Designing a nanobody against a DUF2096 domain-containing protein

The target, a DUF2096 domain-containing protein from unclassified Candidatus Bathyarchaeota: MNYEPAWRVLEALVLDLKKKHVIVLPDLIDDLKSAQTLINIYKTDPTALEVVTQIETYFETLESNLLYLAGSDVGEDYANAWLRRLYEARMQGGRETPPGRSRFVSGVPKGEYWIRIQLSDLIRDEEVDTLLAQRGLISEAQANGYRLIYGKKENVTAFIKEVSEKLRRQKPPTSK

The starting binder, a 112-residue nanobody: EVQLVESGGGLVQAGGSLRLSCVASGIGANTNSMAWYRQPPGNERDWVATIQGKLKDYADSVKGRFTVSRDNAKNTLYLQMNSLEPEDTATYYCWDYRNDIWGQGTLVTVSS

Predicted complex (target, then binder):
Amino acid sequence: MNYEPAWRVLEALVLDLKKKHVIVLPDLIDDLKSAQTLINIYKTDPTALEVVTQIETYFETLESNLLYLAGSDVGEDYANAWLRRLYEARMQGGRETPPGRSRFVSGVPKGEYWIRIQLSDLIRDEEVDTLLAQRGLISEAQANGYRLIYGKKENVTAFIKEVSEKLRRQKPPTSK
Amino acid sequence: EVQLVESGGGLVQAGGSLRLSCVASGIGANTNSMAWYRQPPGNERDWVATIQGKLKDYADSVKGRFTVSRDNAKNTLYLQMNSLEPEDTATYYCWDYRNDIWGQGTLVTVSS
């Protein structure tokens, strides 16, 4: 889950309520800041699952209080407009960023496909290097265990599929 | 661990009514923050209605004809659909906002 889009909607709602002279208590502002800190931790380490529970708790508190204020102090149509934005942002956050050419990256040849992915806690670096070499892909290390991987689209796509299948086979499904 | 099961779909004549149900089950299941979507044949999934706490919101195409509601004791979300039109033909899905979980869908077919 990418929490940033929904967090930005909550921040924008706070700012818009303030413009409308609605009192937003300092505790809610502190909750918004605390949620941002936890989101940044989660982005750096997506395996920190205890952080997910805390983020969701802050979001539930923020959503309940801010939407209540929006409805009670401004109006139902106003609250529903923000509710719609929040649901859209949450749904977008459930999608993974597509691999490929959504951004230009310095050092990648023009026309080549690229991804940035974190595998350091999931697969040994030696095994990753072997899989990349088998497909003629180039990898550059980046901060926080991320790798920039690039090459021909079909080869990058096949690499992602192979890694996904390998992780699924190494960790059998749980009944819980 | 939360699961959603829709029901209540079927074949109905234009002008008719149906009530869809979405039962939420599993640890932590509730119906406080829910939405209905639909996917017409050969088309993309469209938003229909949202219920969050006391707030209810509807797509313009269904406003005045559809009503979303819940029964917290049964962990069940409802969509009452009145004055059905052939354009309402779709598979209807419920979505749990908090858990990011979809149901399997229930098919509604509206004949002319």

The site is mostly helical. Target Leu67, Leu83, Tyr87 and Met91 offer a largely nonpolar surface, accompanied by acidic Glu56, Glu60 and Glu63, polar Asn80, and basic Arg84 and Arg90. The nanobody meets it mainly through its CDR2 and CDR3 loops, with help from framework aromatics.

Numbering runs sequentially along each chain, not by an antibody scheme. Each mutant is made from and compared with the parent sequence, the best design at that point. All structures and binding effects here are computed predictions, not experimental findings.

1. How do Met34Val in CDR1 and Tyr58Asn in CDR2 together alter the way the binder recognises the target? Result: predicted recognition worsens greatly. Position 34 only grazes target Tyr87 before and after, while position 58 loses its backbone hydrogen bond to target Arg84. The binder shifts, and although its Asp60 gains a salt bridge to that arginine, its Gln52 and Trp95 lose their hold on target Tyr87. Neither replacement can be blamed alone.

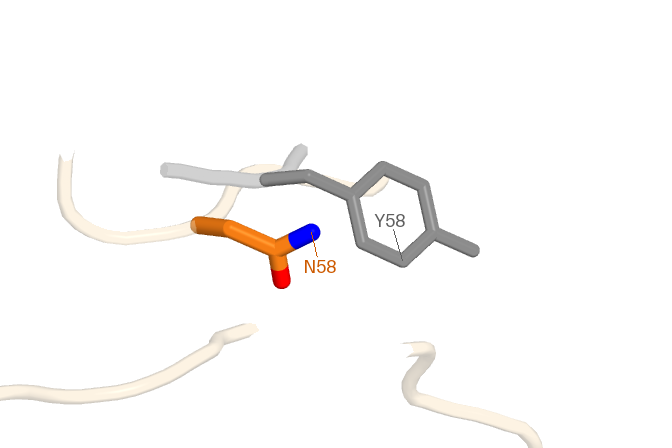
Tyr58Asn, with the old side chain gray and the new one orange; target residues, blue in the close-ups, are too distant to appear here. These views use one predicted model apiece and draw its polar contacts as dashes; only those that persist from model to model count as bonds in the text.

2. Could Asp57Ser in CDR2 weaken the interaction with the target? Result: yes, it is predicted to weaken it. Binder Asp57 rests against target Asn80 and forms a salt bridge with target Arg84. Neutral serine only brushes them, and the binder moves, suggesting that the charge pair helps anchor this loop.

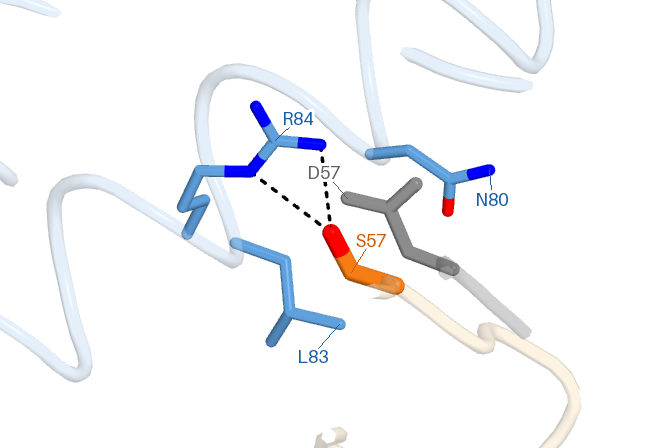
Asp57Ser with target Asn80, Leu83 and Arg84.

3. What happens to affinity when Tyr97Met is introduced into CDR3? Result: predicted affinity falls. Binder Tyr97 lies against target Glu63, Leu86, Tyr87 and Arg90, hydrogen bonding to the glutamate and, through its backbone, to the arginine. Methionine keeps only the packing with target Tyr87 and Arg90. New contacts elsewhere apparently cannot make up the loss.

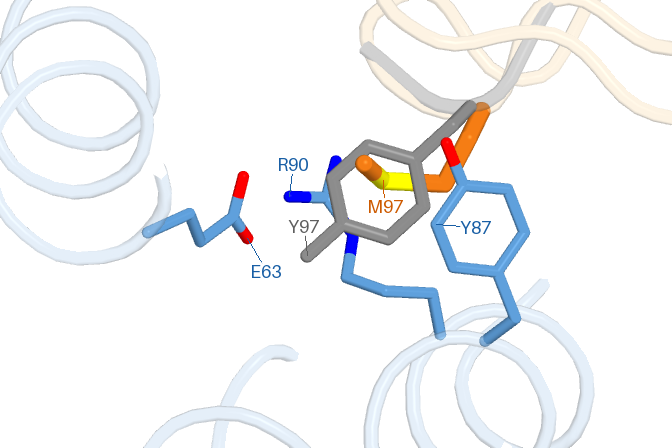
Tyr97Met with target Glu63, Tyr87 and Arg90.

4. Does Tyr97Gly leave binding intact? Result: no, it severely impairs predicted binding. No reliable arrangement of the complex emerges, so there are no new contacts to inspect. Glycine removes both the ring and the hydroxyl that reaches target Glu63, and it may also loosen CDR3.

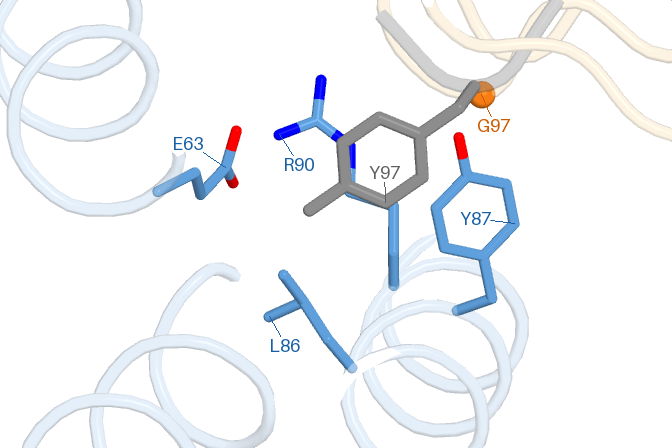
Tyr97Gly with target Glu63, Leu86, Tyr87 and Arg90.

5. How would binding shift if CDR2 took on Leu55Ile? Result: it is expected to weaken sharply. Binder Leu55 nestles against target Leu67, Ala79 and Leu83, whereas the mutant cannot be placed with confidence. Isoleucine is similarly hydrophobic but branches nearer the backbone, so shape probably matters here.

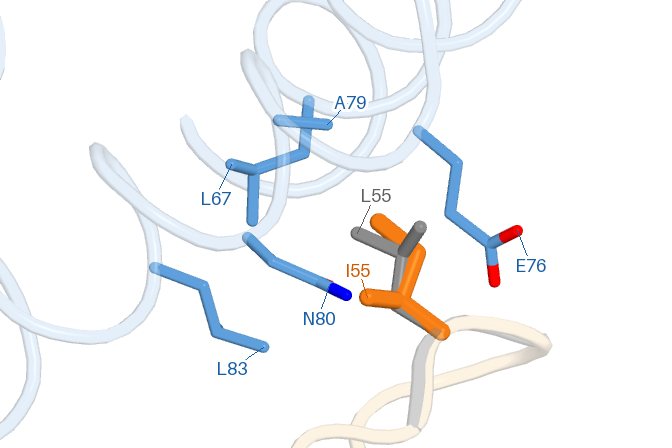
Leu55Ile with target Leu67, Glu76, Ala79, Asn80 and Leu83.

6. Good or bad for binding: Tyr97Phe? Result: very bad, by prediction. Phenylalanine keeps the ring but lacks the hydroxyl that bonds to target Glu63, and the binder finds no convincing position. That bond probably matters, although the contacts do not explain why methionine, which also lacks it, suffers less.

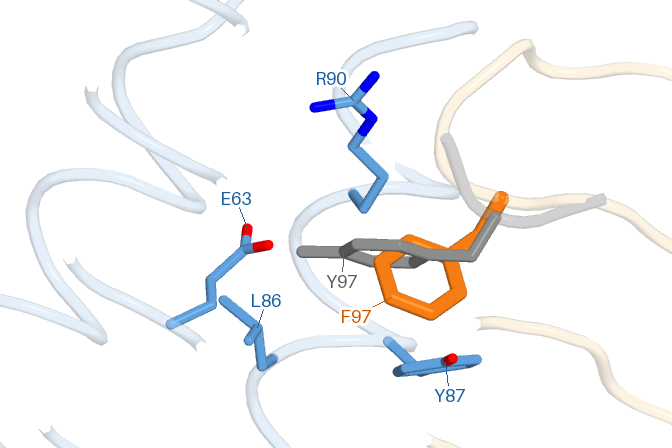
Tyr97Phe with target Glu63, Leu86, Tyr87 and Arg90.

7. How does Tyr58Thr alter recognition of the target? Result: modelled recognition is about the same, and the parent sequence stays. Binder Tyr58 bonds through its backbone to target Arg84, while threonine makes no lasting contact. Neither that bond nor the ring seems essential.

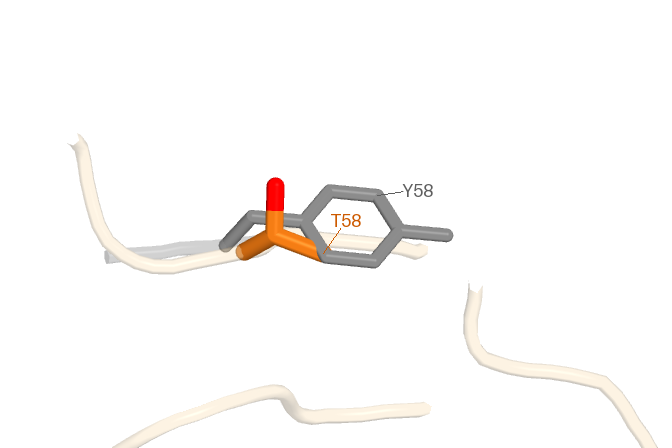
Tyr58Thr, with no target residue near enough to be drawn.

8. Could Lys56Thr in CDR2, together with Asp100Trp in CDR3, weaken the interaction? Result: unlikely; the pair is predicted to strengthen it, and both enter the parent sequence. Position 56 keeps its backbone hydrogen bond to target Asn80. Binder Asp100 touches only target Met1, but the broad tryptophan ring also covers target Arg90, Met91 and Gly94. This added packing is a plausible cause, though the two replacements are not tested apart.

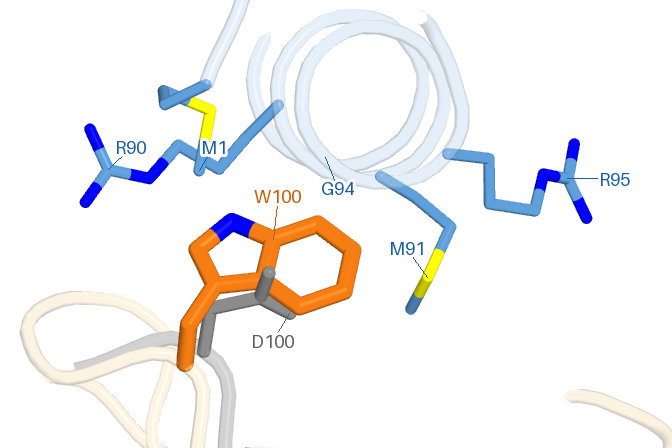
Asp100Trp with target Met1, Arg90, Met91, Gly94 and Arg95.

9. What happens to affinity when Tyr97Phe is introduced into this new parent sequence? Result: computed affinity falls steeply. Once again, removing the hydroxyl that bonds to target Glu63 leaves no trustworthy model of the complex. Binder Thr56 and Trp100 do not compensate.

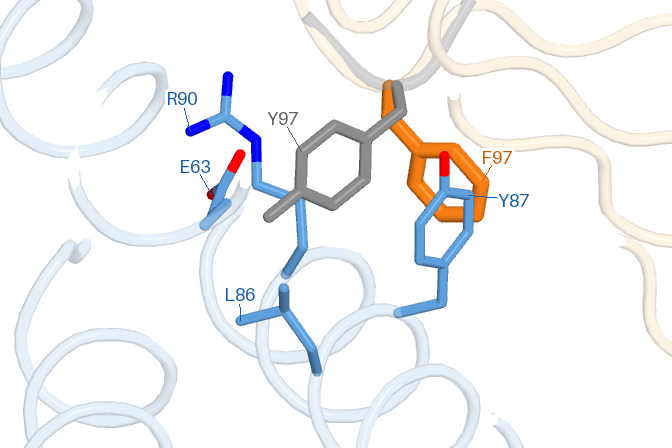
Tyr97Phe with target Glu63, Leu86, Tyr87 and Arg90.

10. Does Thr50Met in CDR2 leave binding intact? Result: yes, and it improves predicted binding, so it is carried forward. Threonine contacts target Leu83 and Tyr87, and the longer methionine reaches target Arg84 too, perhaps filling this nonpolar stretch better. The binder resettles, gaining backbone hydrogen bonds from its Met34 and Ile51 to target Tyr87. The improvement comes even though binder Tyr97 leaves target Leu86 and binder Lys63 approaches the like charge of target Arg84.

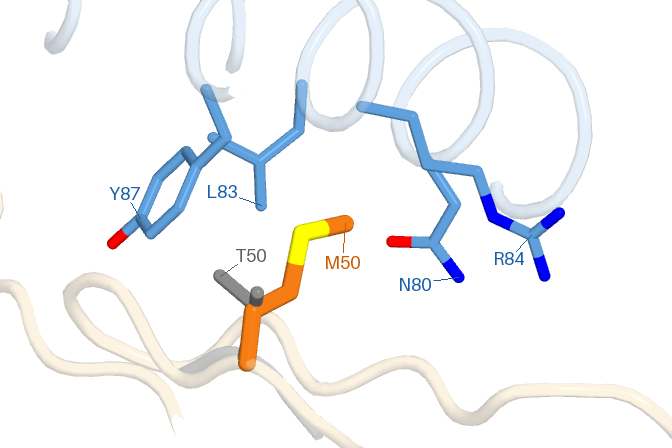
Thr50Met with target Asn80, Leu83, Arg84 and Tyr87.

11. How would binding shift if CDR2 took on Gln52His? Result: it is expected to strengthen, and His52 joins the parent sequence. Like glutamine, histidine sits against target Leu83 and Tyr87 and hydrogen bonds to the latter. Glutamine's bond to target Glu63 disappears, as do the backbone bonds from binder Met34 and Ile51. The contacts do not explain the gain, though a more rigid side chain may help.

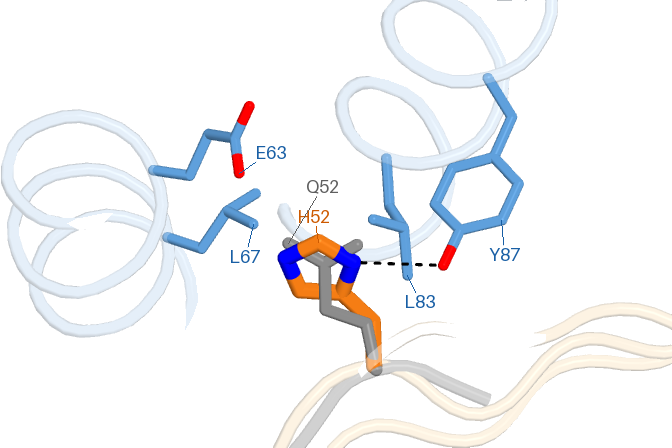
Gln52His with target Glu63, Leu67, Leu83 and Tyr87.

12. Good or bad for binding: Asp57Ser in the updated parent sequence? Result: bad, as modelled. Serine keeps the packing against target Asn80, but target Arg84 loses both the salt bridge and the backbone bond from binder Tyr58. The salt bridge disappears in both Asp57Ser mutants, which supports a role for the negative charge.

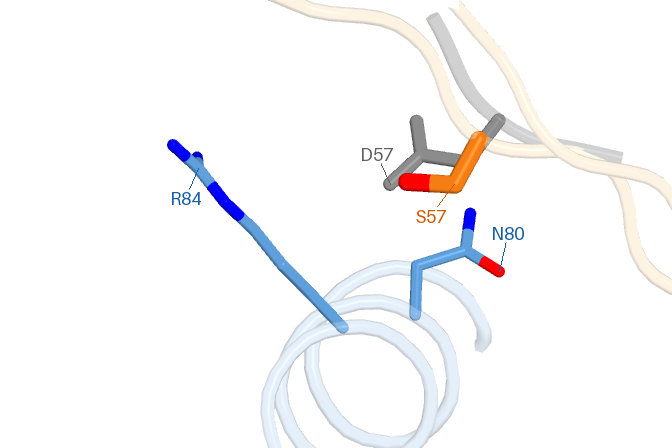
Asp57Ser with target Asn80 and Arg84.

13. How does His52Tyr alter the way the binder recognises the target? Result: predicted recognition is essentially unchanged, so histidine stays. Tyrosine still meets target Leu83 and Tyr87, adds packing with target Glu63 and Leu67, and hydrogen bonds to that glutamate instead of target Tyr87. The backbone bonds from binder Met34 and Ile51 return. More contacts need not make a better design.

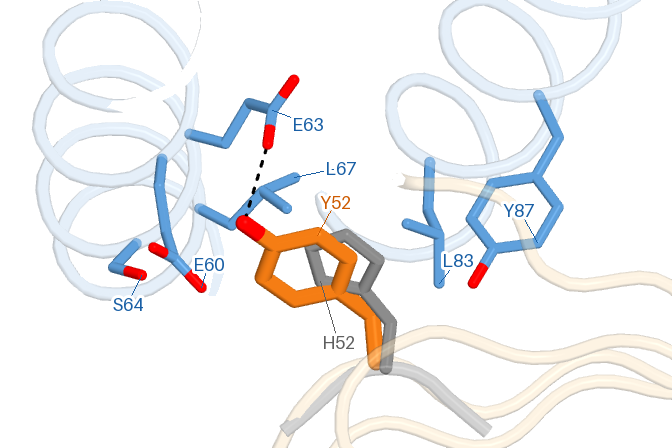
His52Tyr with target Glu60, Glu63, Ser64, Leu67, Leu83 and Tyr87.

14. Could Trp95Met in CDR3 weaken the interaction? Result: yes, it is predicted to weaken it greatly. Binder Trp95 spans target Tyr87, Arg90 and Met91, and with methionine the binder's placement becomes uncertain. A slim, flexible chain probably cannot stand in for the wide, flat ring.

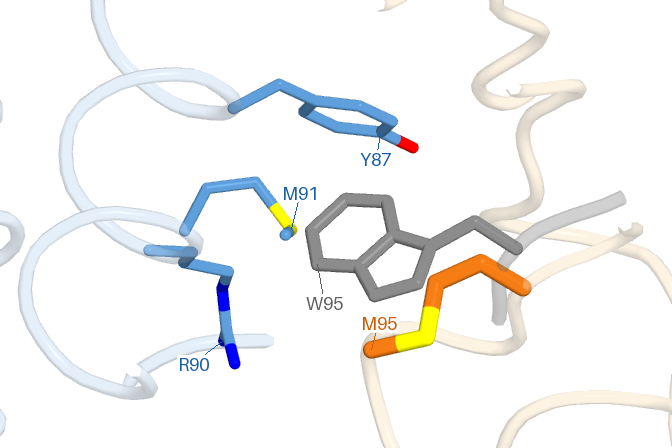
Trp95Met with target Tyr87, Arg90 and Met91.

15. What happens to affinity when Ile51Gly is introduced into CDR2? Result: predicted affinity falls. Isoleucine hardly meets target Tyr87, whereas binder Gly51 and Met34 both bond to it through their backbones. However, binder His52 abandons target Leu83 and Tyr87 for target Glu63 and Ser64. Isoleucine may work indirectly, keeping the loop in a shape that positions its neighbour.

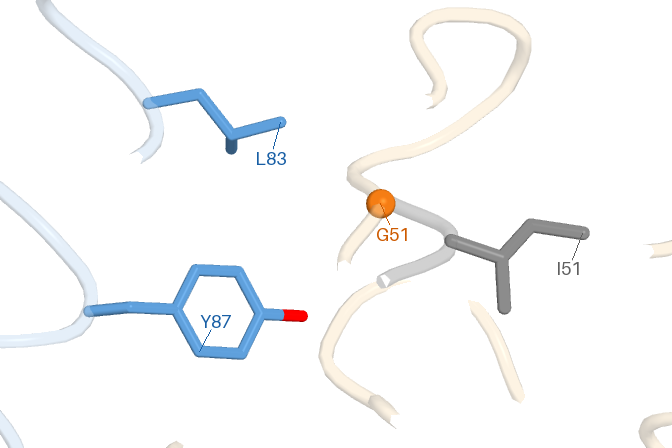
Ile51Gly with target Leu83 and Tyr87.

16. Do Ile51Arg and Tyr97Phe together leave binding intact? Result: no, they badly impair modelled binding. Binder Arg51 gains a backbone bond to target Tyr87, while Phe97 packs much as tyrosine does but cannot hydrogen bond to target Glu63. The binder shifts, and its Trp100 loses packing with target Met91 and Arg95 and a bond to the backbone of target Arg90. This fits the earlier Tyr97Phe mutants, although Ile51Arg may contribute.

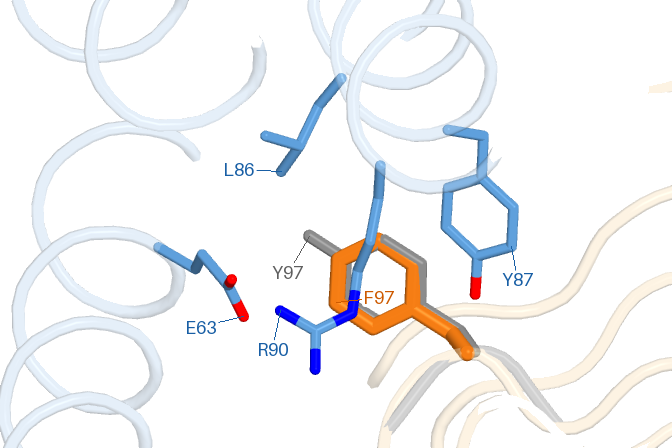
Tyr97Phe with target Glu63, Leu86, Tyr87 and Arg90.

17. How would binding shift if the binder took on Thr56Gln and Trp100Asp? Result: it is expected to weaken. Position 56 again keeps its backbone bond to target Asn80. As the binder moves, its Asp100 retains target Met1 and bonds to the backbone of target Arg95, but lacks tryptophan's packing across target Arg90, Met91, Gly94 and Arg95. This again suggests a benefit from the large ring, without isolating it.

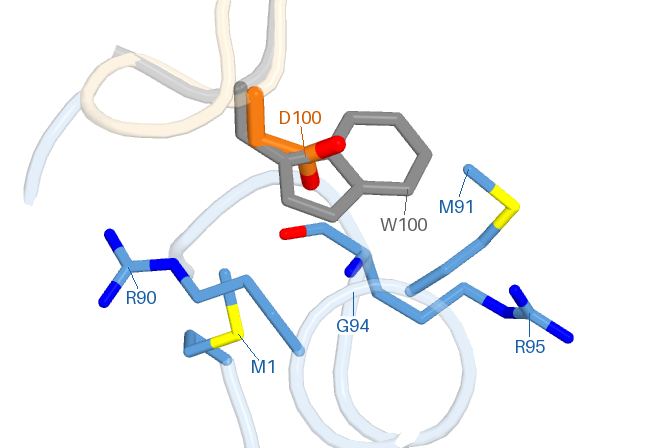
Trp100Asp with target Met1, Arg90, Met91, Gly94 and Arg95.

The best design is mutant 11, which carries Thr50Met, Gln52His, Lys56Thr and Asp100Trp. It is predicted to bind far better than the start, with a confidently modelled interface.

Its sequence: EVQLVESGGGLVQAGGSLRLSCVASGIGANTNSMAWYRQPPGNERDWVAMIHGKLTDYADSVKGRFTVSRDNAKNTLYLQMNSLEPEDTATYYCWDYRNWIWGQGTLVTVSS

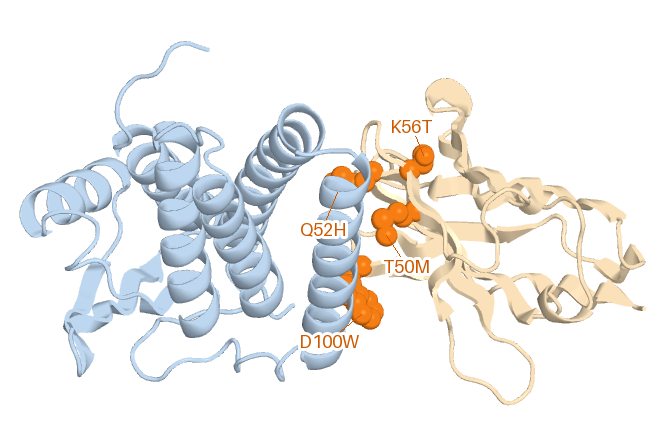
The final complex, with the target pale blue, the binder pale orange and the side chains that differ from the start as orange spheres.

What, then, does this target want from a binder? In CDR3, the predictions favor large aromatics: Trp95 across target Tyr87, Arg90 and Met91, Tyr97 with its hydroxyl on target Glu63, and probably Trp100, which is only ever changed alongside position 56. Binder Arg98 pairs with the target's glutamates, although no mutant tests it.

In CDR2, they favor a long nonpolar Met50, a hydrogen-bonding ring such as histidine or tyrosine at 52, Leu55 against the target's leucines, and acidic Asp57 opposite target Arg84. Binder Ile51 seems to support the loop, position 56 makes contact through its backbone, and position 58 tolerates threonine.

The predictions argue against glycine at binder position 51, losing the charge at 57, or shrinking the rings at 95 and 97. They also warn against assuming that a similar side chain is safe, since Leu55Ile and Tyr97Phe are among the most damaging replacements modelled.